The starting design is a 79-residue minibinder against the ribosome-associated translation inhibitor RaiA from Catellatospora. It pairs one strand with a strand of the target, rests its first helix and the following loop against a target helix, and reaches further with an acidic tail. All structures and effects here are computed, and none comes from a binding measurement.

Target sequence: MTSPVLADHPVQVRTYGRVPAELISYAARKVEVVLRHAPAPVLLVRIKLSHDRGAAPSEACVRVDVDVNGADVHVRAAAPTLIEAVDLMQRRLRARVQRVHRR

Starting design: MKLSEKEAEELAENILNALGIAVRNGEISAPNIVIIQNIPLDPEEKAYAEKVYKVAEEEFEKEFGIKVKFILGDEEEEQ

Predicted starting complex, target first:
Amino acid sequence: MTSPVLADHPVQVRTYGRVPAELISYAARKVEVVLRHAPAPVLLVRIKLSHDRGAAPSEACVRVDVDVNGADVHVRAAAPTLIEAVDLMQRRLRARVQRVHRR
Amino acid sequence: MKLSEKEAEELAENILNALGIAVRNGEISAPNIVIIQNIPLDPEEKAYAEKVYKVAEEEFEKEFGIKVKFILGDEEEEQ
Repeated sequence: MTSPVLADHPVQVRTYGRVPAELISYAARKVEVVLRHAPAPVLLVRIKLSHDRGAAPSEACVRVDVDVNGADVHVRAAAPTLIEAVDLMQRRLRARVQRVHRR
Repeated sequence: MKLSEKEAEELAENILNALGIAVRNGEISAPNIVIIQNIPLDPEEKAYAEKVYKVAEEEFEKEFGIKVKFILGDEEEEQ
């Protein structure tokens, strides 16, 4: 029987520019889906969301830093929308997290 | 940019509603969540928003047992 472990890791979400409230939750959910299957304990999650920061519209950007048992995993993704950037980030995060536990 | 009382309440409510759904669905289970919104606000707008956020943070923790902290920052992301 697998109980969901209440993670001990804090989650920090930092936004720059116009980031809709629902996208904060979306990004956090997409990251946590990946980390549920991490091969080692997750100690910290930091998410950065950027969109429409200046006078002109700009591409949406997502950066994620995860501490997997002392190993730093960093992913970035950019796309025309935050949803697309988060989805791309999730695919890249999944790939990088699996490499941390390559043995 | 100015935040009315209603706009500040709606902002915090929308964020916390979305997080609450994710917590109920087991999609987020972190014991602490810090949200840092870097939006340049004048001091009066910031003080008002922080007051509203503090009430919402307390209610969220009461319902879910998860500490949520809203921070209104004024940093720009490095280019």

## Positions 14 and 75

What happens when binder asparagine 14 changes to leucine and glutamate 75 to lysine? The mutant is predicted to destabilize the complex. Position 14 only grazes target Ala21 either way. Lys75 loses the salt bridge to target Arg14, and binder Glu77 loses its bonds to target Ser50 and Arg53. Charge reversal is a plausible cause, though the mutations are not separated.

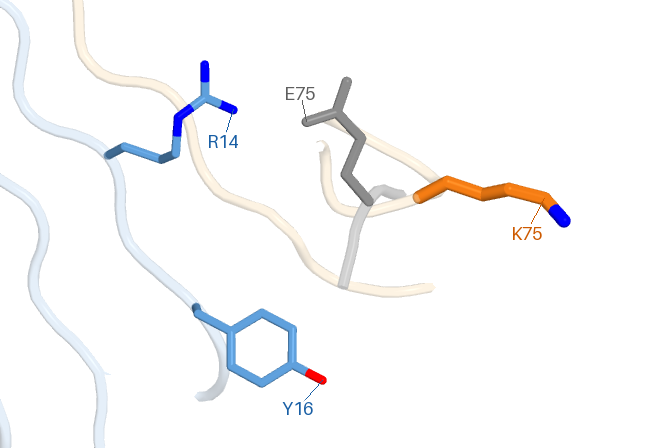
Glutamate 75 to lysine near target Arg14 and Tyr16, with the old side chain gray, the new one orange and target residues blue. Only one of the repeated predictions is pictured each time, with dashes for its possible hydrogen bonds; a bond that most other predictions lack is treated as absent in the text.

## Position 15

How does isoleucine 15 to leucine fare in the first helix? It is predicted to boost binding. Both residues pack against target Ala21, but binder Ala18 now joins in, and binder Ile35 reaches target Val13. Leucine, branching farther from the backbone, may seat the helix better. This mutant becomes the parent sequence.

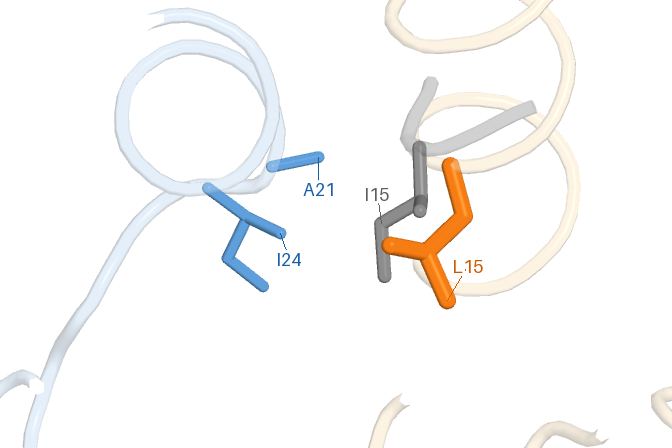
Isoleucine 15 to leucine beside target Ala21 and Ile24.

## Positions 32 and 38

What follows from asparagine 32 to glutamine with asparagine 38 to histidine, at opposite ends of the binder strand? Affinity is expected to be greatly reduced. Gln32 keeps the backbone pairing with target Val11. His38 gains bonds to target Arg14 and Gly17 but gives up a hydrogen bond to the Thr15 backbone, while binder Glu75 loses its salt bridge. Either mutation could be responsible.

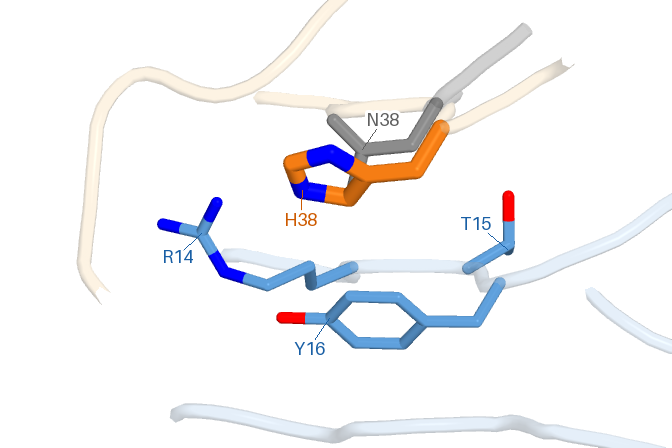
Asparagine 38 to histidine with target Arg14, Thr15 and Tyr16.

## Position 35

What does isoleucine 35 to phenylalanine do in the strand? It is predicted to destabilize the complex severely. The ring still touches target Val13 and Ile24, but binder Ala18 and Val34 lose their packing on target Ala21 and Gln12. The extra bulk probably displaces its neighbors.

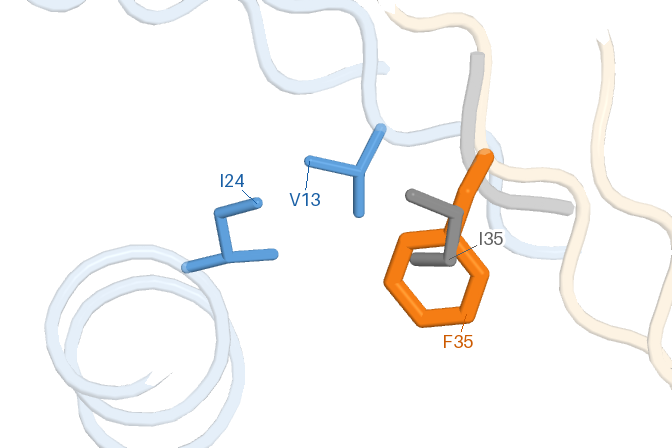
Isoleucine 35 to phenylalanine beside target Val13 and Ile24.

## Positions 15 and 76

How do leucine 15 to valine and glutamate 76 to glutamine perform together? They are predicted to diminish binding sharply. Val15 touches target Ala21 and Ile24, but binder Ile35 loses target Val13. Position 76, in the tail, merely brushes target Tyr16 in both forms, so the shorter, helix-disfavoring valine is the likelier, though unproven, cause.

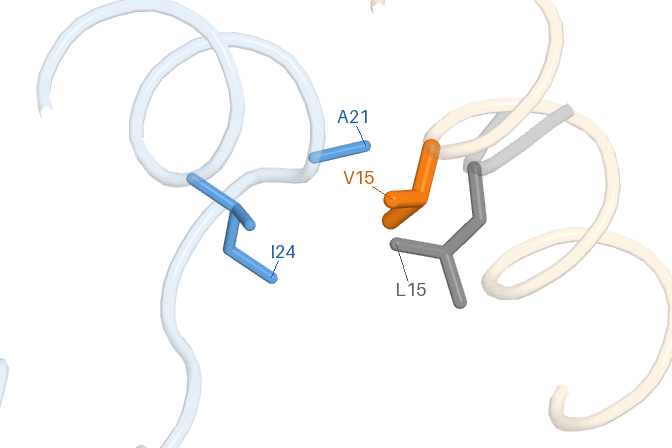
Leucine 15 to valine beside target Ala21 and Ile24.

## Position 75

What is the effect of glutamate 75 to histidine? This mutation is expected to reduce affinity. Lacking a negative charge, histidine only skims target Arg14 where glutamate forms a salt bridge. Binder Glu77 again lets go of target Ser50 and Arg53.

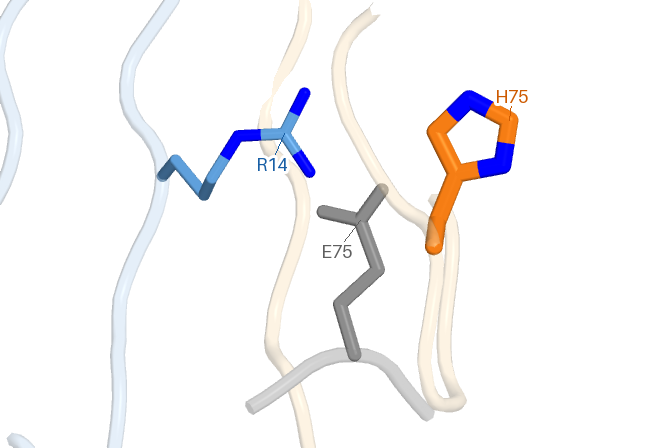
Glutamate 75 to histidine near target Arg14, with the old binder overlaid on the new pose.

## Position 75 again

And glutamate 75 to methionine? Binding is predicted to diminish. Methionine finds no lasting contact, and the same Glu77 bonds disappear. All three replacements remove the negative charge, suggesting that the bridge to target Arg14 anchors the tail.

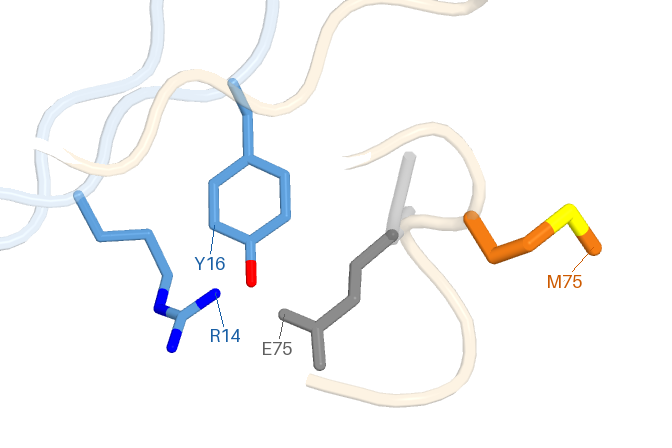
Glutamate 75 to methionine near target Arg14 and Tyr16.

## Position 34

What comes of valine 34 to threonine, in mid-strand? Affinity is expected to stay about the same. The similarly shaped threonine keeps the backbone bonds to target Val11 and Val13 and the packing on Gln12. The parent sequence retains valine.

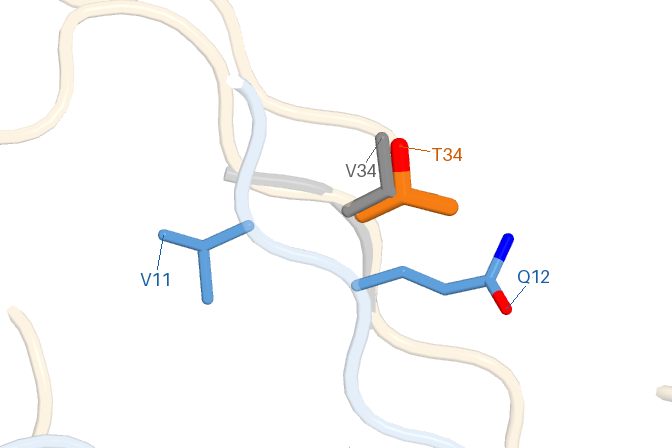
Valine 34 to threonine beside target Val11 and Gln12.

## Position 27

How does the complex respond to glutamate 27 to glycine, in the loop after the first helix? It is predicted to be strongly destabilized. Glutamate packs against target Arg29, forms a salt bridge with it, and bonds through its backbone to Arg36. Glycine does none of this. The binder shifts, and its Ala18 and Ala22 lose their hold on the target helix. Lost charge and added flexibility may both contribute.

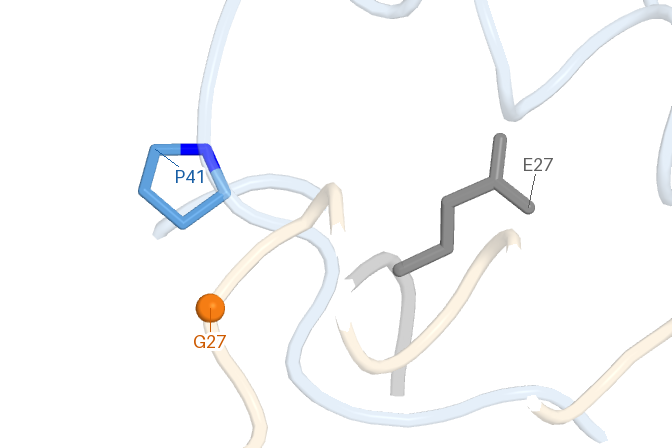
Glutamate 27 to glycine near target Pro41, with the old binder overlaid on the new pose.

## Positions 30 and 49

What about alanine 30 to serine together with alanine 49 to leucine? The pair is expected to enhance affinity. Ser30, in the loop, keeps the packing on target Val11 and adds a hydrogen bond to the backbone of target His9. Position 49, in the second helix, makes no regular target contact either way. The new bond is an appealing explanation, but leucine could help indirectly. Both mutations enter the parent sequence.

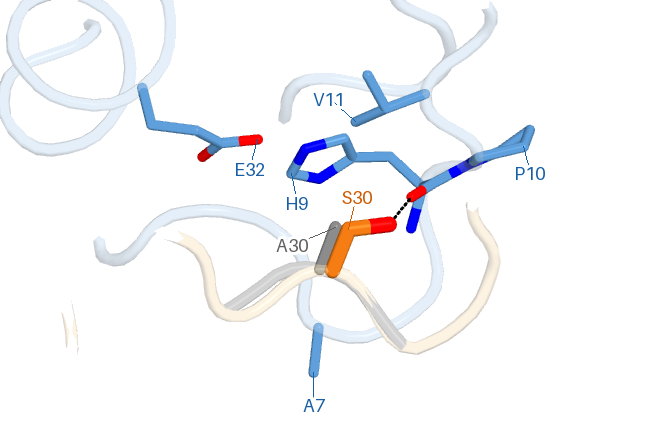
Alanine 30 to serine among target Ala7, His9, Pro10, Val11 and Glu32.

## Position 34 revisited

What does valine 34 to threonine do in this new parent sequence? Predicted binding is again essentially unchanged. The strand pairing and the contact with target Gln12 persist, so the hydroxyl seems tolerated without adding anything.

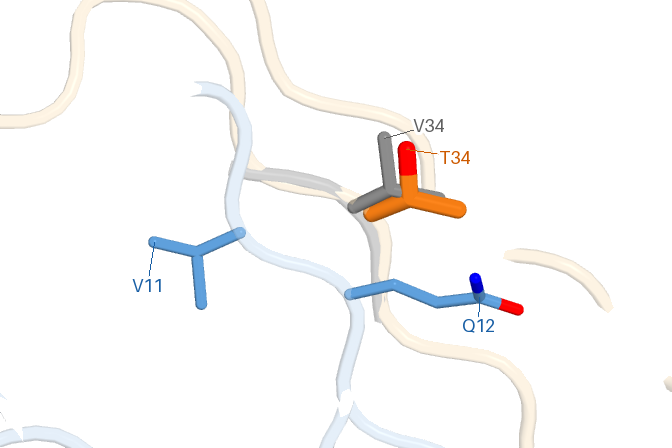
Valine 34 to threonine next to target Val11 and Gln12.

## Position 8

How does alanine 8 to leucine play out in the first helix? Its predicted effect on the complex is negligible. Neither residue engages the target, although binder Leu15 picks up a contact with target Ile24. Alanine stays.

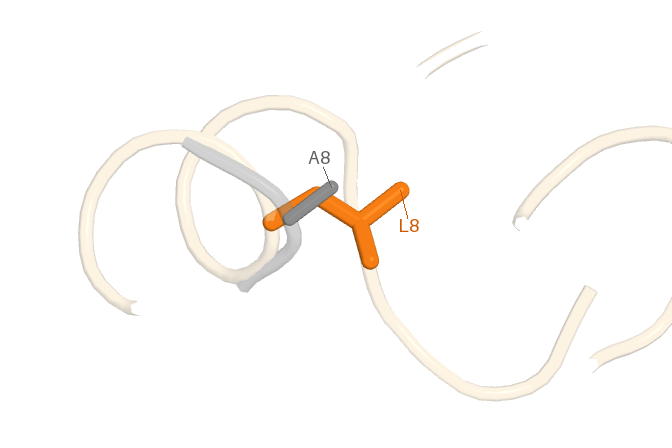
Alanine 8 to leucine, with no target residue close enough to draw.

## Position 3

What results from leucine 3 to methionine, near the binder's N-terminus? No real change in affinity is expected. Both hydrophobic side chains lie off the interface, and the parent sequence keeps leucine.

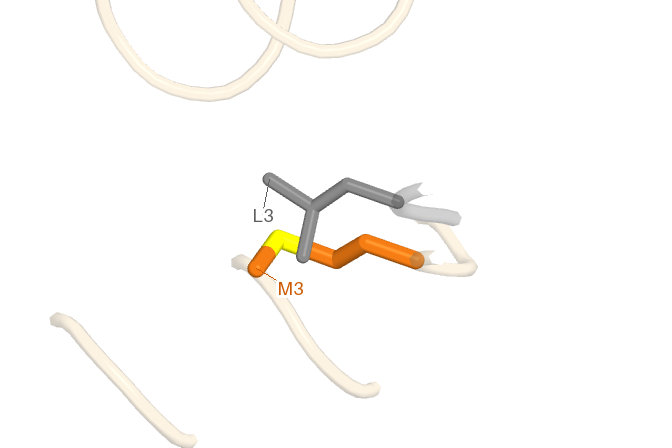
Leucine 3 to methionine, with no target residue near enough to show.

## Positions 15 and 32

Where do leucine 15 to arginine and asparagine 32 to serine lead? Together they are predicted to diminish binding greatly. Arg15 bonds to the target Val19 backbone but places a long, charged side chain against nonpolar Ala21 and Ile24. Ser32 loses asparagine's packing on target Pro10, and binder Val34 and Ile35 lose target Gln12 and Val13. Either mutation may be at fault.

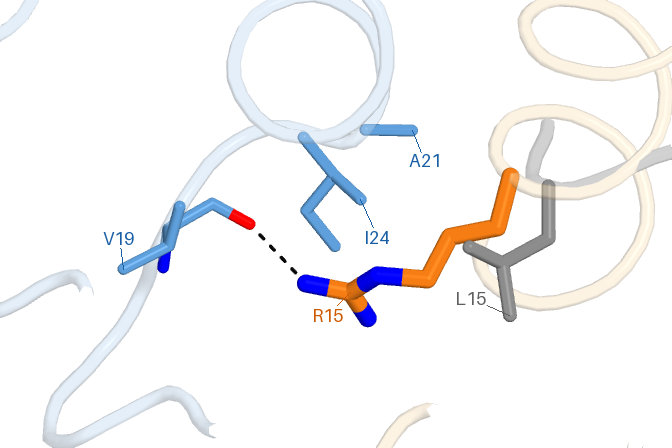
Leucine 15 to arginine with target Val19, Ala21 and Ile24.

## Another residue at 34

What does valine 34 to isoleucine bring? The complex is predicted to be about as stable as before. Isoleucine, also well suited to strands, repeats valine's contacts, and binder Ser29 gains a hydrogen bond to target Glu32. The mutation is not kept.

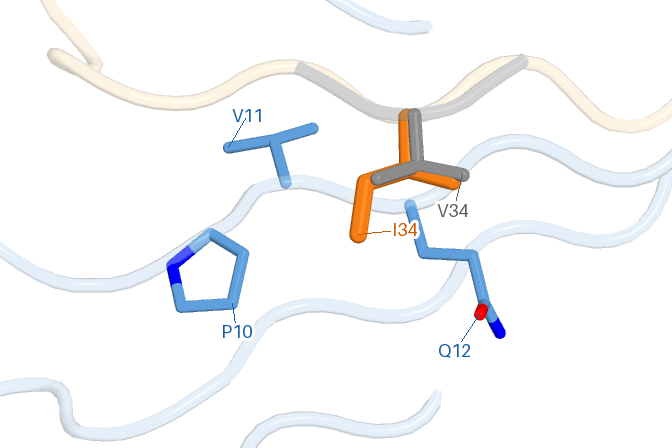
Valine 34 to isoleucine beside target Pro10, Val11 and Gln12.

## Position 36

How does isoleucine 36 to threonine affect the design? Expected affinity hardly moves. Threonine preserves the backbone bonds to target Val13 and Thr15 and the packing on Arg14. It drops the Gln12 contact, and binder Val34 and Ile35 lose some packing, so backbone pairing may matter more here. Isoleucine remains.

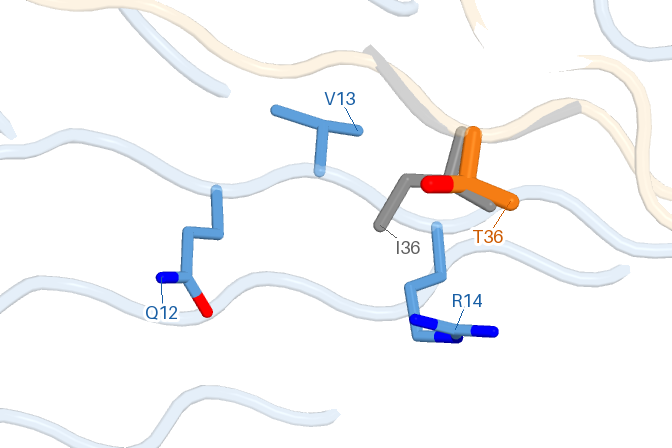
Isoleucine 36 to threonine with target Gln12, Val13 and Arg14.

## Positions 34 and 38

What if valine 34 to threonine accompanies asparagine 38 to histidine? Binding is predicted to hold level, and neither is adopted. Thr34 behaves as before, while His38 trades one hydrogen bond to the target Thr15 backbone for one to Arg14. This casts suspicion on Gln32 in the earlier His38 mutant, although the parent sequence differs.

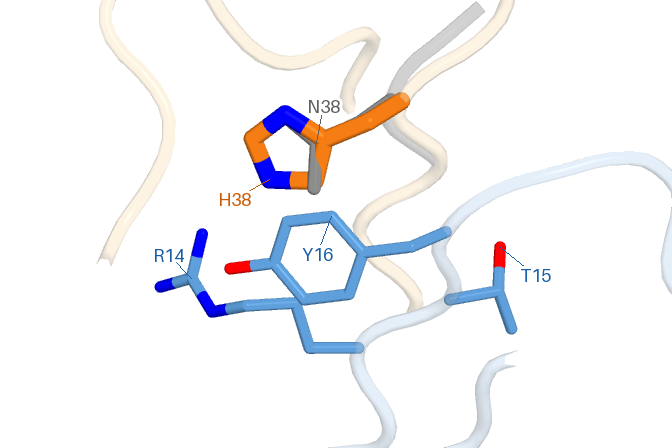
Asparagine 38 to histidine beside target Arg14, Thr15 and Tyr16.

## Positions 14 and 34

What is the outcome of asparagine 14 to aspartate with valine 34 to threonine? The mutant is expected to leave affinity much as it is. Asp14, like asparagine, scarcely reaches target Ala21, and Thr34 preserves the strand contacts. Neither mutation is carried forward.

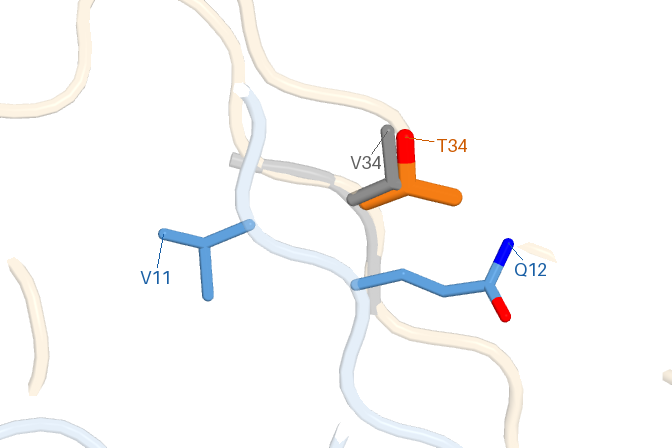
Valine 34 to threonine alongside target Val11 and Gln12.

## What the target wants

The best design carries isoleucine 15 to leucine, alanine 30 to serine and alanine 49 to leucine. It is predicted to boost binding greatly over the start, and its interface is modelled with confidence.

Final design: MKLSEKEAEELAENLLNALGIAVRNGEISSPNIVIIQNIPLDPEEKAYLEKVYKVAEEEFEKEFGIKVKFILGDEEEEQ

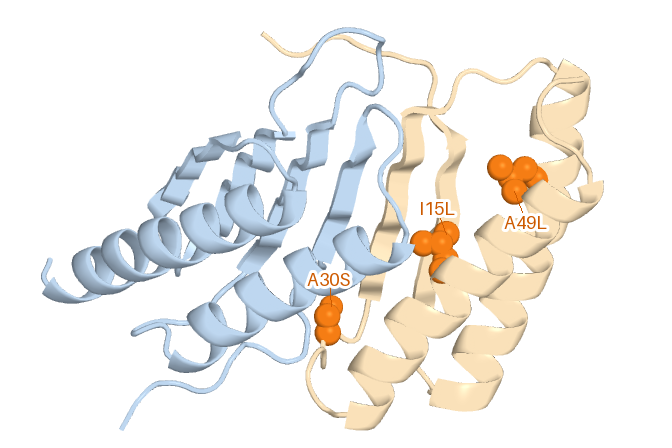
The final complex, with the target pale blue, the binder pale orange and the mutated side chains as orange spheres.

The predictions favor a binder strand whose positions 32, 34, 36 and 38 pair with the backbone of target Val11, Val13 and Thr15. Position 34 accepts valine, threonine or isoleucine, 36 accepts isoleucine or threonine, and 38 can tolerate histidine. Asparagine is the safest choice at 32, though its replacements appear only in double mutants.

Against target Val13, Ala21 and Ile24, they favor medium aliphatic side chains, with leucine at binder 15 and isoleucine at 35. In the loop, they favor glutamate at 27 facing target Arg29, and probably serine at 30, which is tested only alongside Leu49. Glutamate is also preferred at 75, although its bridge to target Arg14 is not among the final design's main contacts.

The changes to avoid are phenylalanine at 35, glycine at 27, loss of the negative charge at 75 and, less certainly, valine or arginine at 15.